Mutations in an antibody Fv modelled against a TusA family sulfurtransferase

The binder, an antibody Fv, covers a largely helical surface, with its adjoining loops, on a TusA family sulfurtransferase from Rhodospirillales. Structures and effects on binding alike are a prediction model's plausible estimates, and none has been measured.

Target sequence: MGDTTVLDVKGLGCPVPILRANRAVKEMIPGDTLEILATDSDAPQDFEIFCDNTGHRYLGCEKQDDVFVIRLEIVT

Starting design: VH: QVQLQESGPGLVKPSETLSLTCTVSGSSTLVHEFHWVRQPPGKGLEGLGVIGTKAGTYYNSALMSRVTISKDNSKSQVSLKMSSLTAADTAVYYCARETLDLDTAVWGQGTTVTVSS VL: DIQMTQSPSSLSASLGDRVTISCSASQGVFISFNWYQQKPDGTVKLLIYYTSNLASGVPSRFSGSGSGTDYTLTISSLQPEDIATYYCQQDLKLVITFGGGTKLEIK

In silico complex, binder last:
């Protein structure tokens, strides 16, 4: 029953969305969800790789209009 | 101009507690994250821990029982305490601001701490 | 913690040479990979952040590349002021870790 933090990185490109996400997860606890709002077409793949490298759980990506809504769960 | 300045005692005795302060100017402890890093003589750099914007802390697993990092946002200060000192803790101690977007990392000049009887 | 393996541990090169320093992480660090220069006086400066971005004031002869676990720092034409020890560093995981350093000397 974790909290959700929204990270708005619309309009930002590599490497900024990942940098801000990595900073955000440091302030979160296991079970929390990070919801990323991104427009960079590389963002969904980048966050999947980010989760693979950090151990956080990639929950998925939805596209709403021109915005990728990416969710991950804090594991560690 | 961003400046980080470490301060504290240069000489401390074994078994005592080290207290260091990093004073931050030109940058915000509310916005940026800060690390403490040390370098023993003739050796490489070793990260000690990090303090986040909400004061959450994470520590080097080998040292976590002896290290505490804290901050005072009103004074723009980040502090390090290390207990149960031994000669192996002799090093130059640095504070460093972590990169955030285009605000790249900035290091202090370091302060030398000698642990000796 | 992520282990960083840096090679070579020391390097001697001539002025004008192309110098390459390598660093491997024990697991993927997804571009959260930086290079620092430590001058002989102990001063530590960021050179490259997030794999390939030059920090402010860093000469263009420095470049960084890599992905996954393997990263490199290149100096295209070695200058006298580049005498220093170079450290790779990851900051993907919570506590940063550094490579063992590469001491660069001019022949």
């Amino acid at each position: 029953m974790g909290d959700t933090t929204v990270l708005d990185v619309k309009g930002l490109g590599c490497p900024v969305p990942i940098l801000r996400a990595n900073r955000a997860v440091k302030e979160m606890i296991p079970g929390d969800t990070l919801e990323i709002l991104a427009t960079d077409s590389d963002a969904p793949q980048d966050f999947e790789i980010f989760c693979d490298n950090t151990g956080h759980r990639y929950l998925g990506c939805e596209k709403q209009d021109d915005v990728f809504v990416i969710r991950l769960e804090i594991v560690t | 101009q961003v400046q980080l300045q470490e301060s504290g005692p240069g000489l401390v005795k074994p078994s005592e507690t080290l207290s260091l302060t990093c004073t931050v100017s030109g940058s915000s402890t509310l916005v940026h994250e800060f690390h403490w890093v040390r370098q023993p003589p003739g050796k490489g750099l070793e990260g000690l821990g990090v303090i986040g914007t909400k004061a959450g802390t994470y520590y080097n697993s080998a040292l976590m029982s002896r290290v505490t990092i804290s901050k005072d946002n009103s004074k723009s200060q980040v502090s390090l305490k290390m207990s149960s000192l031994t000669a192996a803790d002799t090093a130059v101690y640095y504070c460093a601001r972590e990169t955030l977007d285009l605000d790249t990392a900035v290091w202090g000049q370091g302060t030398t701490v000698t642990v000796s009887s | 913690d992520i282990q960083m393996t840096q090679s070579p541990s020391s390097l001697s090169a001539s002025l004008g040479d192309r110098v390459t320093i390598s660093c491997s992480a024990s697991q993927g660090v997804f571009i959260s990979f930086n290079w620092y220069q430590q001058k002989p006086d102990g001063t530590v400066k960021l050179l490259i952040y997030y794999t390939s971005n030059l920090a402010s004031g860093v000469p263009s002869r420095f470049s960084g590349s890599g992905s996954g676990t393997d990263y490199t720092l290149t100096i295209s034409s070695l200058q006298p002021e580049d005498i220093a020890t170079y450290y790779c560093q990851q900051d993907l995981k919570l506590v940063i870790t550094f490579g063992g350093g590469t001491k660069l000397e001019i022949k």

Numbering is sequential along each chain. Binder residues are marked heavy-chain or light-chain, and all others belong to the target. Each candidate is built on, and compared with, the best design so far, initially the starting design, which has no reliable pose.

1. Where heavy-chain G56E and light-chain G28N are made, predicted affinity slips. The mutations put polar side chains into CDR-H2 and CDR-L1, but neither design settles on the target, so contacts cannot explain the difference. Both are dropped.

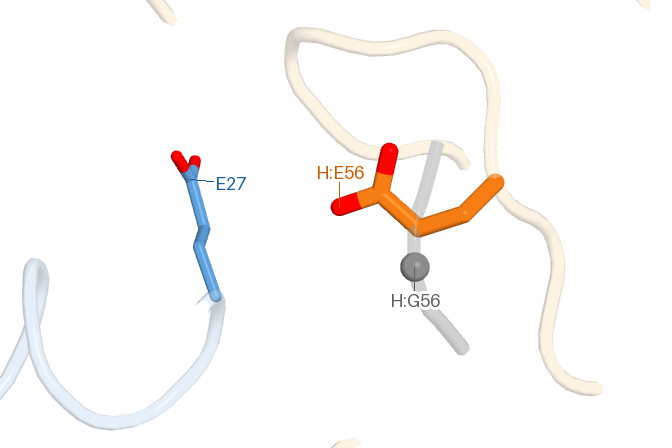
Heavy-chain G56E beside target E27, with the old side chain gray, the new one orange and target residues blue. These views use one predicted model apiece and draw its polar contacts as dashes; the text counts only contacts that most of the models share.

2. With heavy-chain T53V and G56Y, the modelled grip on the target tightens. A defined pose appears, in which heavy-chain V53 hydrogen-bonds to E27 through its backbone and heavy-chain Y56 lies against the same glutamate. An aromatic ring offers packing surface that glycine lacks, which may help seat CDR-H2. Both mutations carry forward.

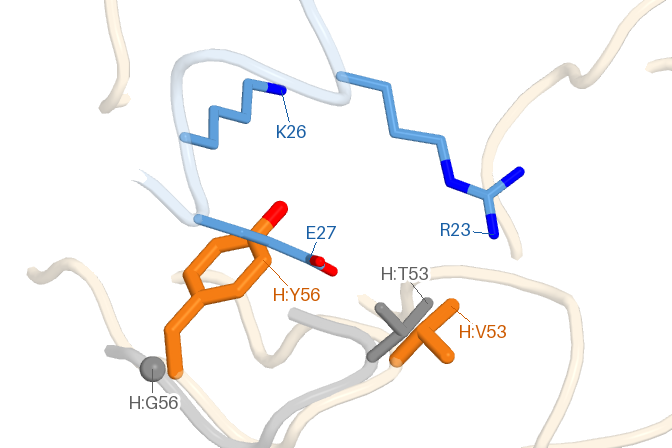
Heavy-chain T53V and G56Y with target R23, K26 and E27.

3. Heavy-chain Y56M with light-chain G28N brings computed binding down. Previously, heavy-chain Y56 rested on E27 and light-chain G28 grazed N53; now the pose is uncertain. Flexible methionine may substitute poorly for the ring, although light-chain G28N has accompanied both setbacks and could be responsible. Neither is kept.

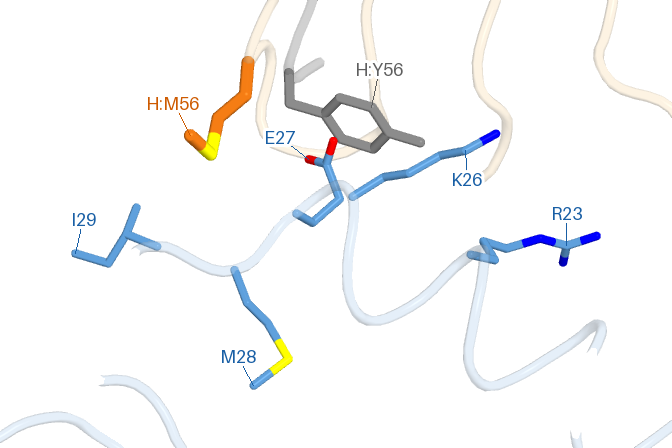
Heavy-chain Y56M with target R23 and K26 through I29.

4. Heavy-chain G52L and L100R together probably make a far better binder. Heavy-chain G52 only brushed E27, whereas leucine packs against K26 and E27, plausibly using the hydrocarbon stems of these charged residues. In CDR-H3, heavy-chain R100 retains little of the old leucine's contact with R23. Heavy-chain K54 and light-chain Q27 gain hydrogen bonds to the backbones of E27 and N53, respectively, while heavy-chain Y56 leaves E27. The pair is retained, with the credit unresolved.

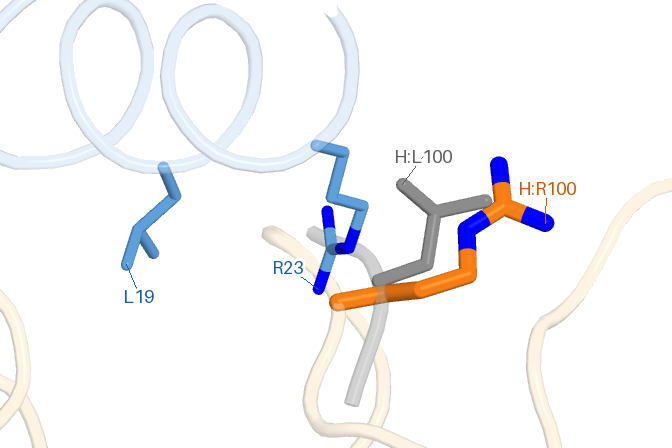
Heavy-chain L100R with target L19 and R23.

5. With heavy-chain T99D and light-chain V29R, the binder is expected to bind less avidly. Light-chain V29 hardly reached N53; the arginine packs against it and hydrogen-bonds to the D52 backbone. However, heavy-chain D99 loses the backbone hydrogen bond that threonine made to R23, and light-chain Q27 loses its bond to N53. These losses may outweigh the gains, and the candidate is set aside.

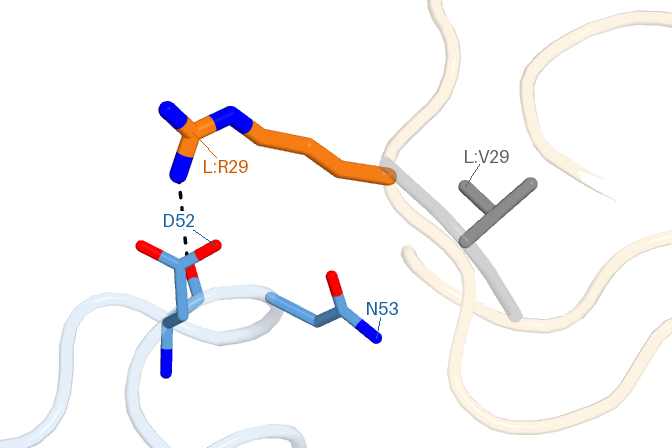
Light-chain V29R with target D52 and N53.

6. Heavy-chain D101W with light-chain F30I is a large predicted regression. Heavy-chain D101 formed a salt bridge with R20, and the light-chain F30 backbone hydrogen-bonded to N53. Tryptophan cannot pair charges, and branched isoleucine may reshape CDR-L1; either could explain why no dependable pose remains. Both are discarded.

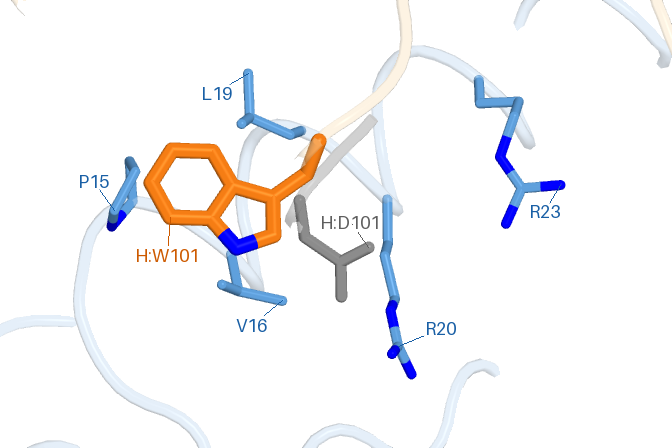
Heavy-chain D101W with target P15, V16, L19, R20 and R23.

7. Where light-chain F30M and I31F are made, predicted affinity climbs. The pose shifts, and light-chain M30 trades a backbone hydrogen bond to N53 for packing on I18, I49 and F50, a hydrophobic patch that plausibly suits its pliable side chain. Light-chain residue 31 moves from I18, F50 and N53 to P15, a good partner for an aromatic ring. Heavy-chain K54 and Y56 reach I29, and heavy-chain E33 no longer sits near the like charge of E27. This becomes the best design so far.

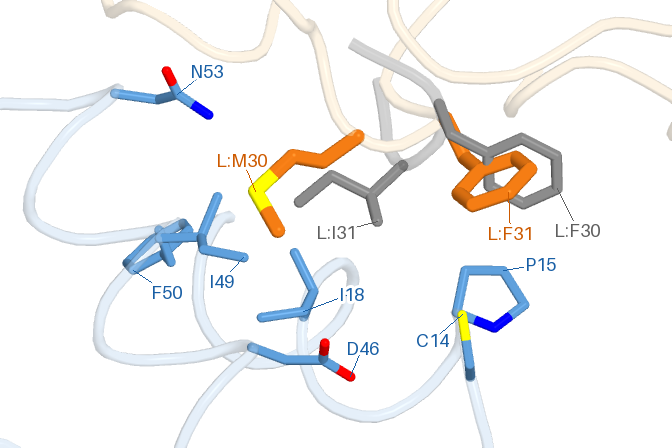
Light-chain F30M and I31F with target C14, P15, I18, D46, I49, F50 and N53, the old binder laid onto the new pose.

8. With heavy-chain L52R and light-chain Y50F, the modelled grip loosens. Heavy-chain residue 52 exchanges packing on K26 for hydrogen bonds to the backbones of V25, K26, M28 and T76. In CDR-L2, light-chain F50 extends the tyrosine's L19 contact to P15 and I18. Yet light-chain D91 and L92 lose backbone hydrogen bonds to N22, and heavy-chain Y58 loses its bond to T76. Those losses, or the cost of desolvating arginine, may dominate. Neither mutation stays.

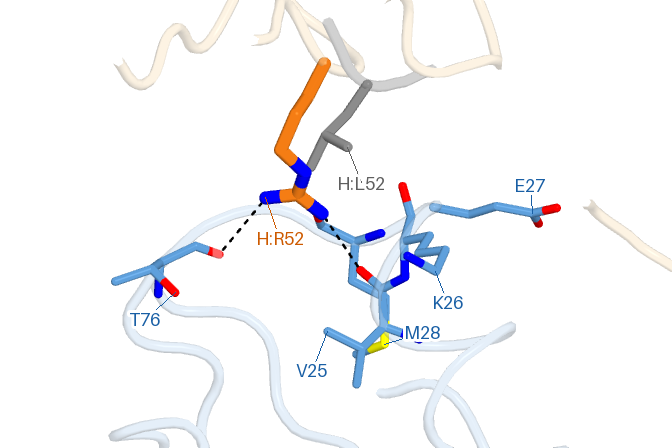
Heavy-chain L52R with target V25 through M28 and T76.

9. Heavy-chain V53E with Y58T sends computed binding sharply down. Heavy-chain V53 packed on E27, and glutamate there probably repels it. The short heavy-chain T58 gives up the tyrosine's packing and hydrogen bond at T76. Heavy-chain K54 also leaves I29, and heavy-chain E98 loses a salt bridge with K26. The pair is rejected.

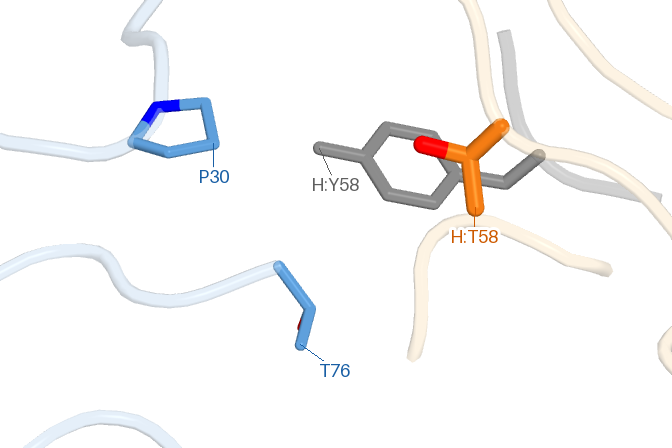
Heavy-chain Y58T with target P30 and T76.

10. Light-chain F31N and L92S together probably make a much worse binder. Light-chain F31 covered P15, while light-chain L92, in CDR-L3, packed on F50 and T54 and hydrogen-bonded to N22 through its backbone. Smaller polar side chains presumably cannot replace this nonpolar packing, and the model no longer places the binder reliably. Both are dropped.

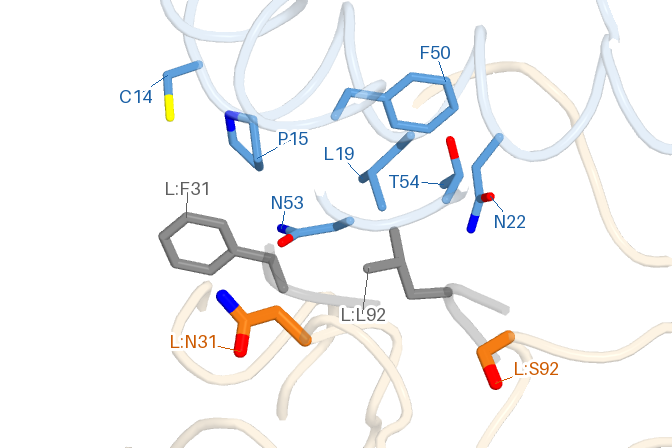
Light-chain F31N and L92S with target C14, P15, L19, N22, F50, N53 and T54.

11. With heavy-chain L52V and light-chain M30L, the binder is expected to bind far less avidly. Light-chain L30 meets the same patch as methionine, and heavy-chain V52 adds E27 to its K26 contact, so these local contacts do not explain the decline. The accompanying shift in pose may, since heavy-chain K54 leaves I29, heavy-chain Y56 leaves P30, and heavy-chain E33 returns to the vicinity of E27. Neither mutation is kept.

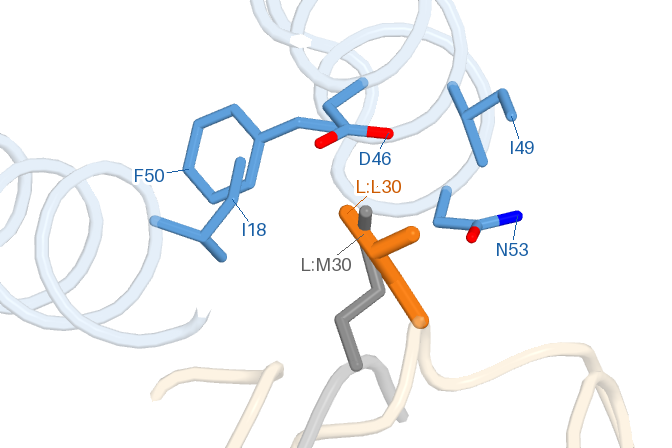
Light-chain M30L with target I18, D46, I49, F50 and N53.

12. Light-chain M30K with K93N is a steep predicted step back, and leaves the pose unresolved. Light-chain K93 only skimmed N53 and T54, whereas light-chain M30 lay on I18, I49 and F50. Placing a charge on that hydrophobic patch seems the likelier cause. The candidate is discarded.

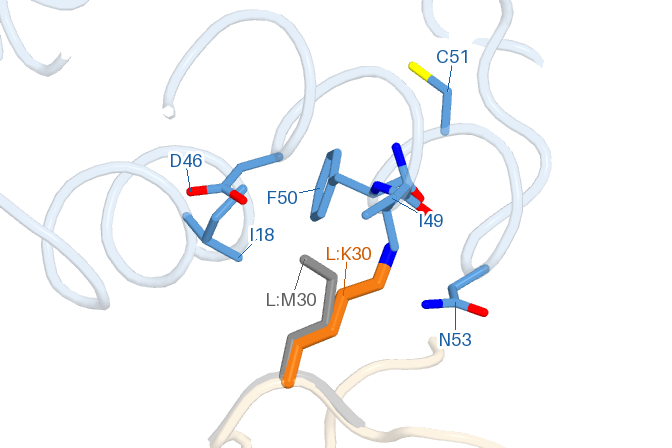
Light-chain M30K with target I18, D46, I49, F50, C51 and N53, the variant laid onto the earlier design's pose.

13. Where heavy-chain L52F and R100A are made, predicted affinity falls steeply. Heavy-chain R100 has by now formed a salt bridge with E27, which alanine forfeits, leaving only faint contact with R23. Heavy-chain F52 spreads from K26 onto E27. As in candidate 11, heavy-chain E33 approaches E27 while contacts with I29 and P30 are lost, so both charge and fit may suffer. The pair is dropped.

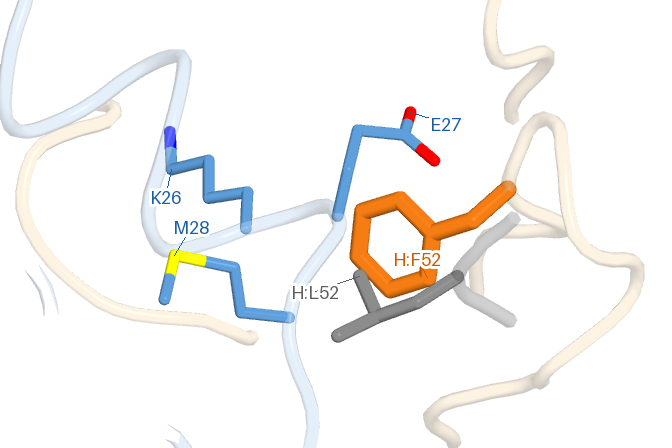
Heavy-chain L52F with target K26, E27 and M28.

14. With heavy-chain L52Y and K54P, the modelled grip loosens greatly. The original side chains packed on K26 and I29, respectively, and the variant has no trustworthy pose. Tyrosine may be too bulky here, or proline may distort CDR-H2. Neither carries forward.

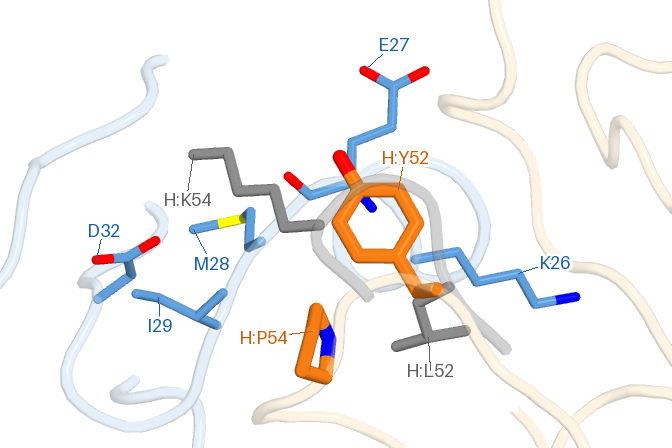
Heavy-chain L52Y and K54P with target K26 through I29 and D32, the variant laid onto the earlier design's pose.

15. Heavy-chain L102M with light-chain L94P brings computed binding up. Heavy-chain residue 102 makes no lasting target contact in either form, and light-chain P94 keeps little of the leucine's packing on K26. Light-chain F31 gains C14 and light-chain L92 gains N53, but heavy-chain E98 loses its salt bridge with K26. The contacts give no clear explanation, though proline may stiffen CDR-L3 favorably. Both mutations are retained.

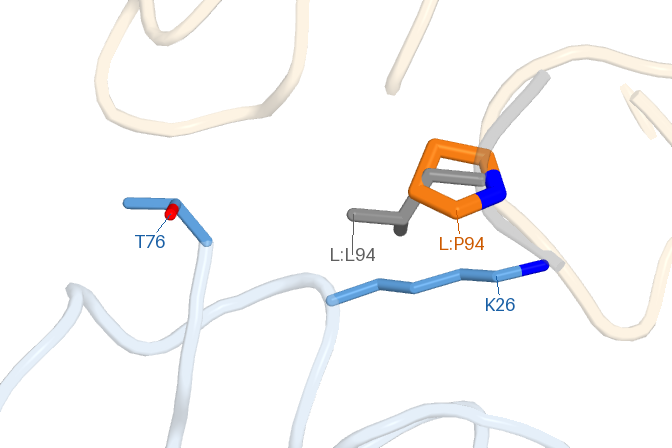
Light-chain L94P with target K26 and T76.

16. Light-chain M30Y and D91P together probably make a far weaker binder. The larger light-chain Y30 keeps I49 but exchanges I18 and F50 for N53, and the backbone hydrogen bond of light-chain residue 91 switches from K26 to N22. The pose shifts, taking heavy-chain K54 and Y56 off the I29–P30 loop and bringing heavy-chain E33 near E27, which may account for the decline. Neither is adopted.

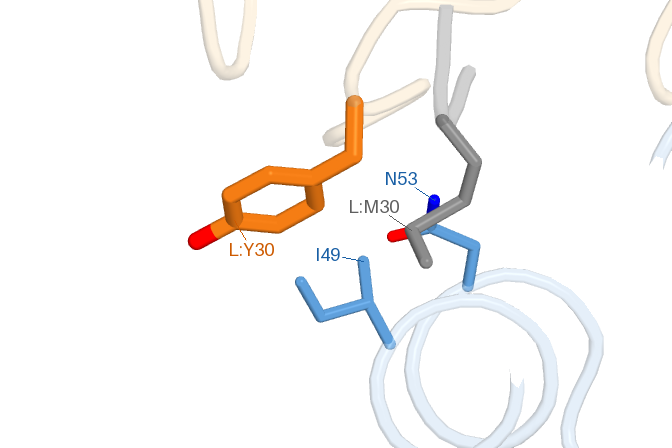
Light-chain M30Y with target I49 and N53, the old binder laid onto the new pose.

The best design overall is candidate 15, carrying heavy-chain G52L, T53V, G56Y, L100R and L102M and light-chain F30M, I31F and L94P. Its interface is confidently modelled, and its predicted binding is far better than that of the starting design.

Final design: VH: QVQLQESGPGLVKPSETLSLTCTVSGSSTLVHEFHWVRQPPGKGLEGLGVILVKAYTYYNSALMSRVTISKDNSKSQVSLKMSSLTAADTAVYYCARETRDMDTAVWGQGTTVTVSS VL: DIQMTQSPSSLSASLGDRVTISCSASQGVMFSFNWYQQKPDGTVKLLIYYTSNLASGVPSRFSGSGSGTDYTLTISSLQPEDIATYYCQQDLKPVITFGGGTKLEIK

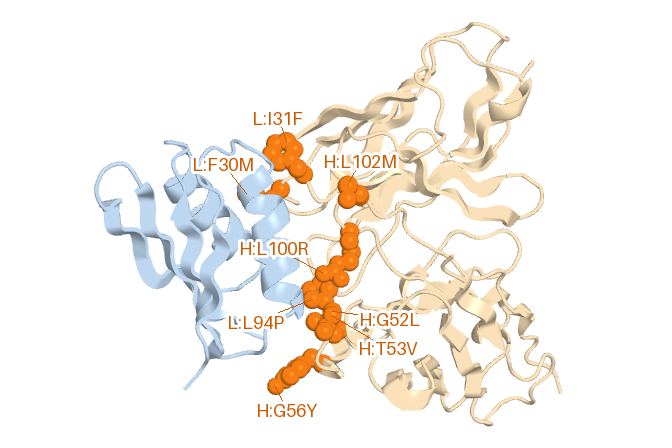
The final complex, with the target pale blue, the binder pale orange and side chains that differ from the start as orange spheres.

Because mutations come in pairs, preferences at single positions remain inferences. The predictions favor nonpolar coverage by the light chain: flexible light-chain M30 on I18, I49 and F50, aromatic light-chain F31 on C14 and P15, light-chain Y50 on L19, and light-chain L92 on F50, N53 and T54. Light-chain Q27, D91 and L92 add hydrogen bonds involving backbone atoms, to N53, K26 and N22, respectively. From the heavy chain, they favor a medium-sized aliphatic residue against K26 (heavy-chain L52), a positive charge paired with E27 (heavy-chain R100), and a long side chain and a ring on the I29–P30 loop (heavy-chain K54 and Y56). They disfavor acidic side chains near E27, charged or small polar residues on the hydrophobic surfaces, and changes that pull CDR-H2 away from that loop, even when contacts are gained elsewhere.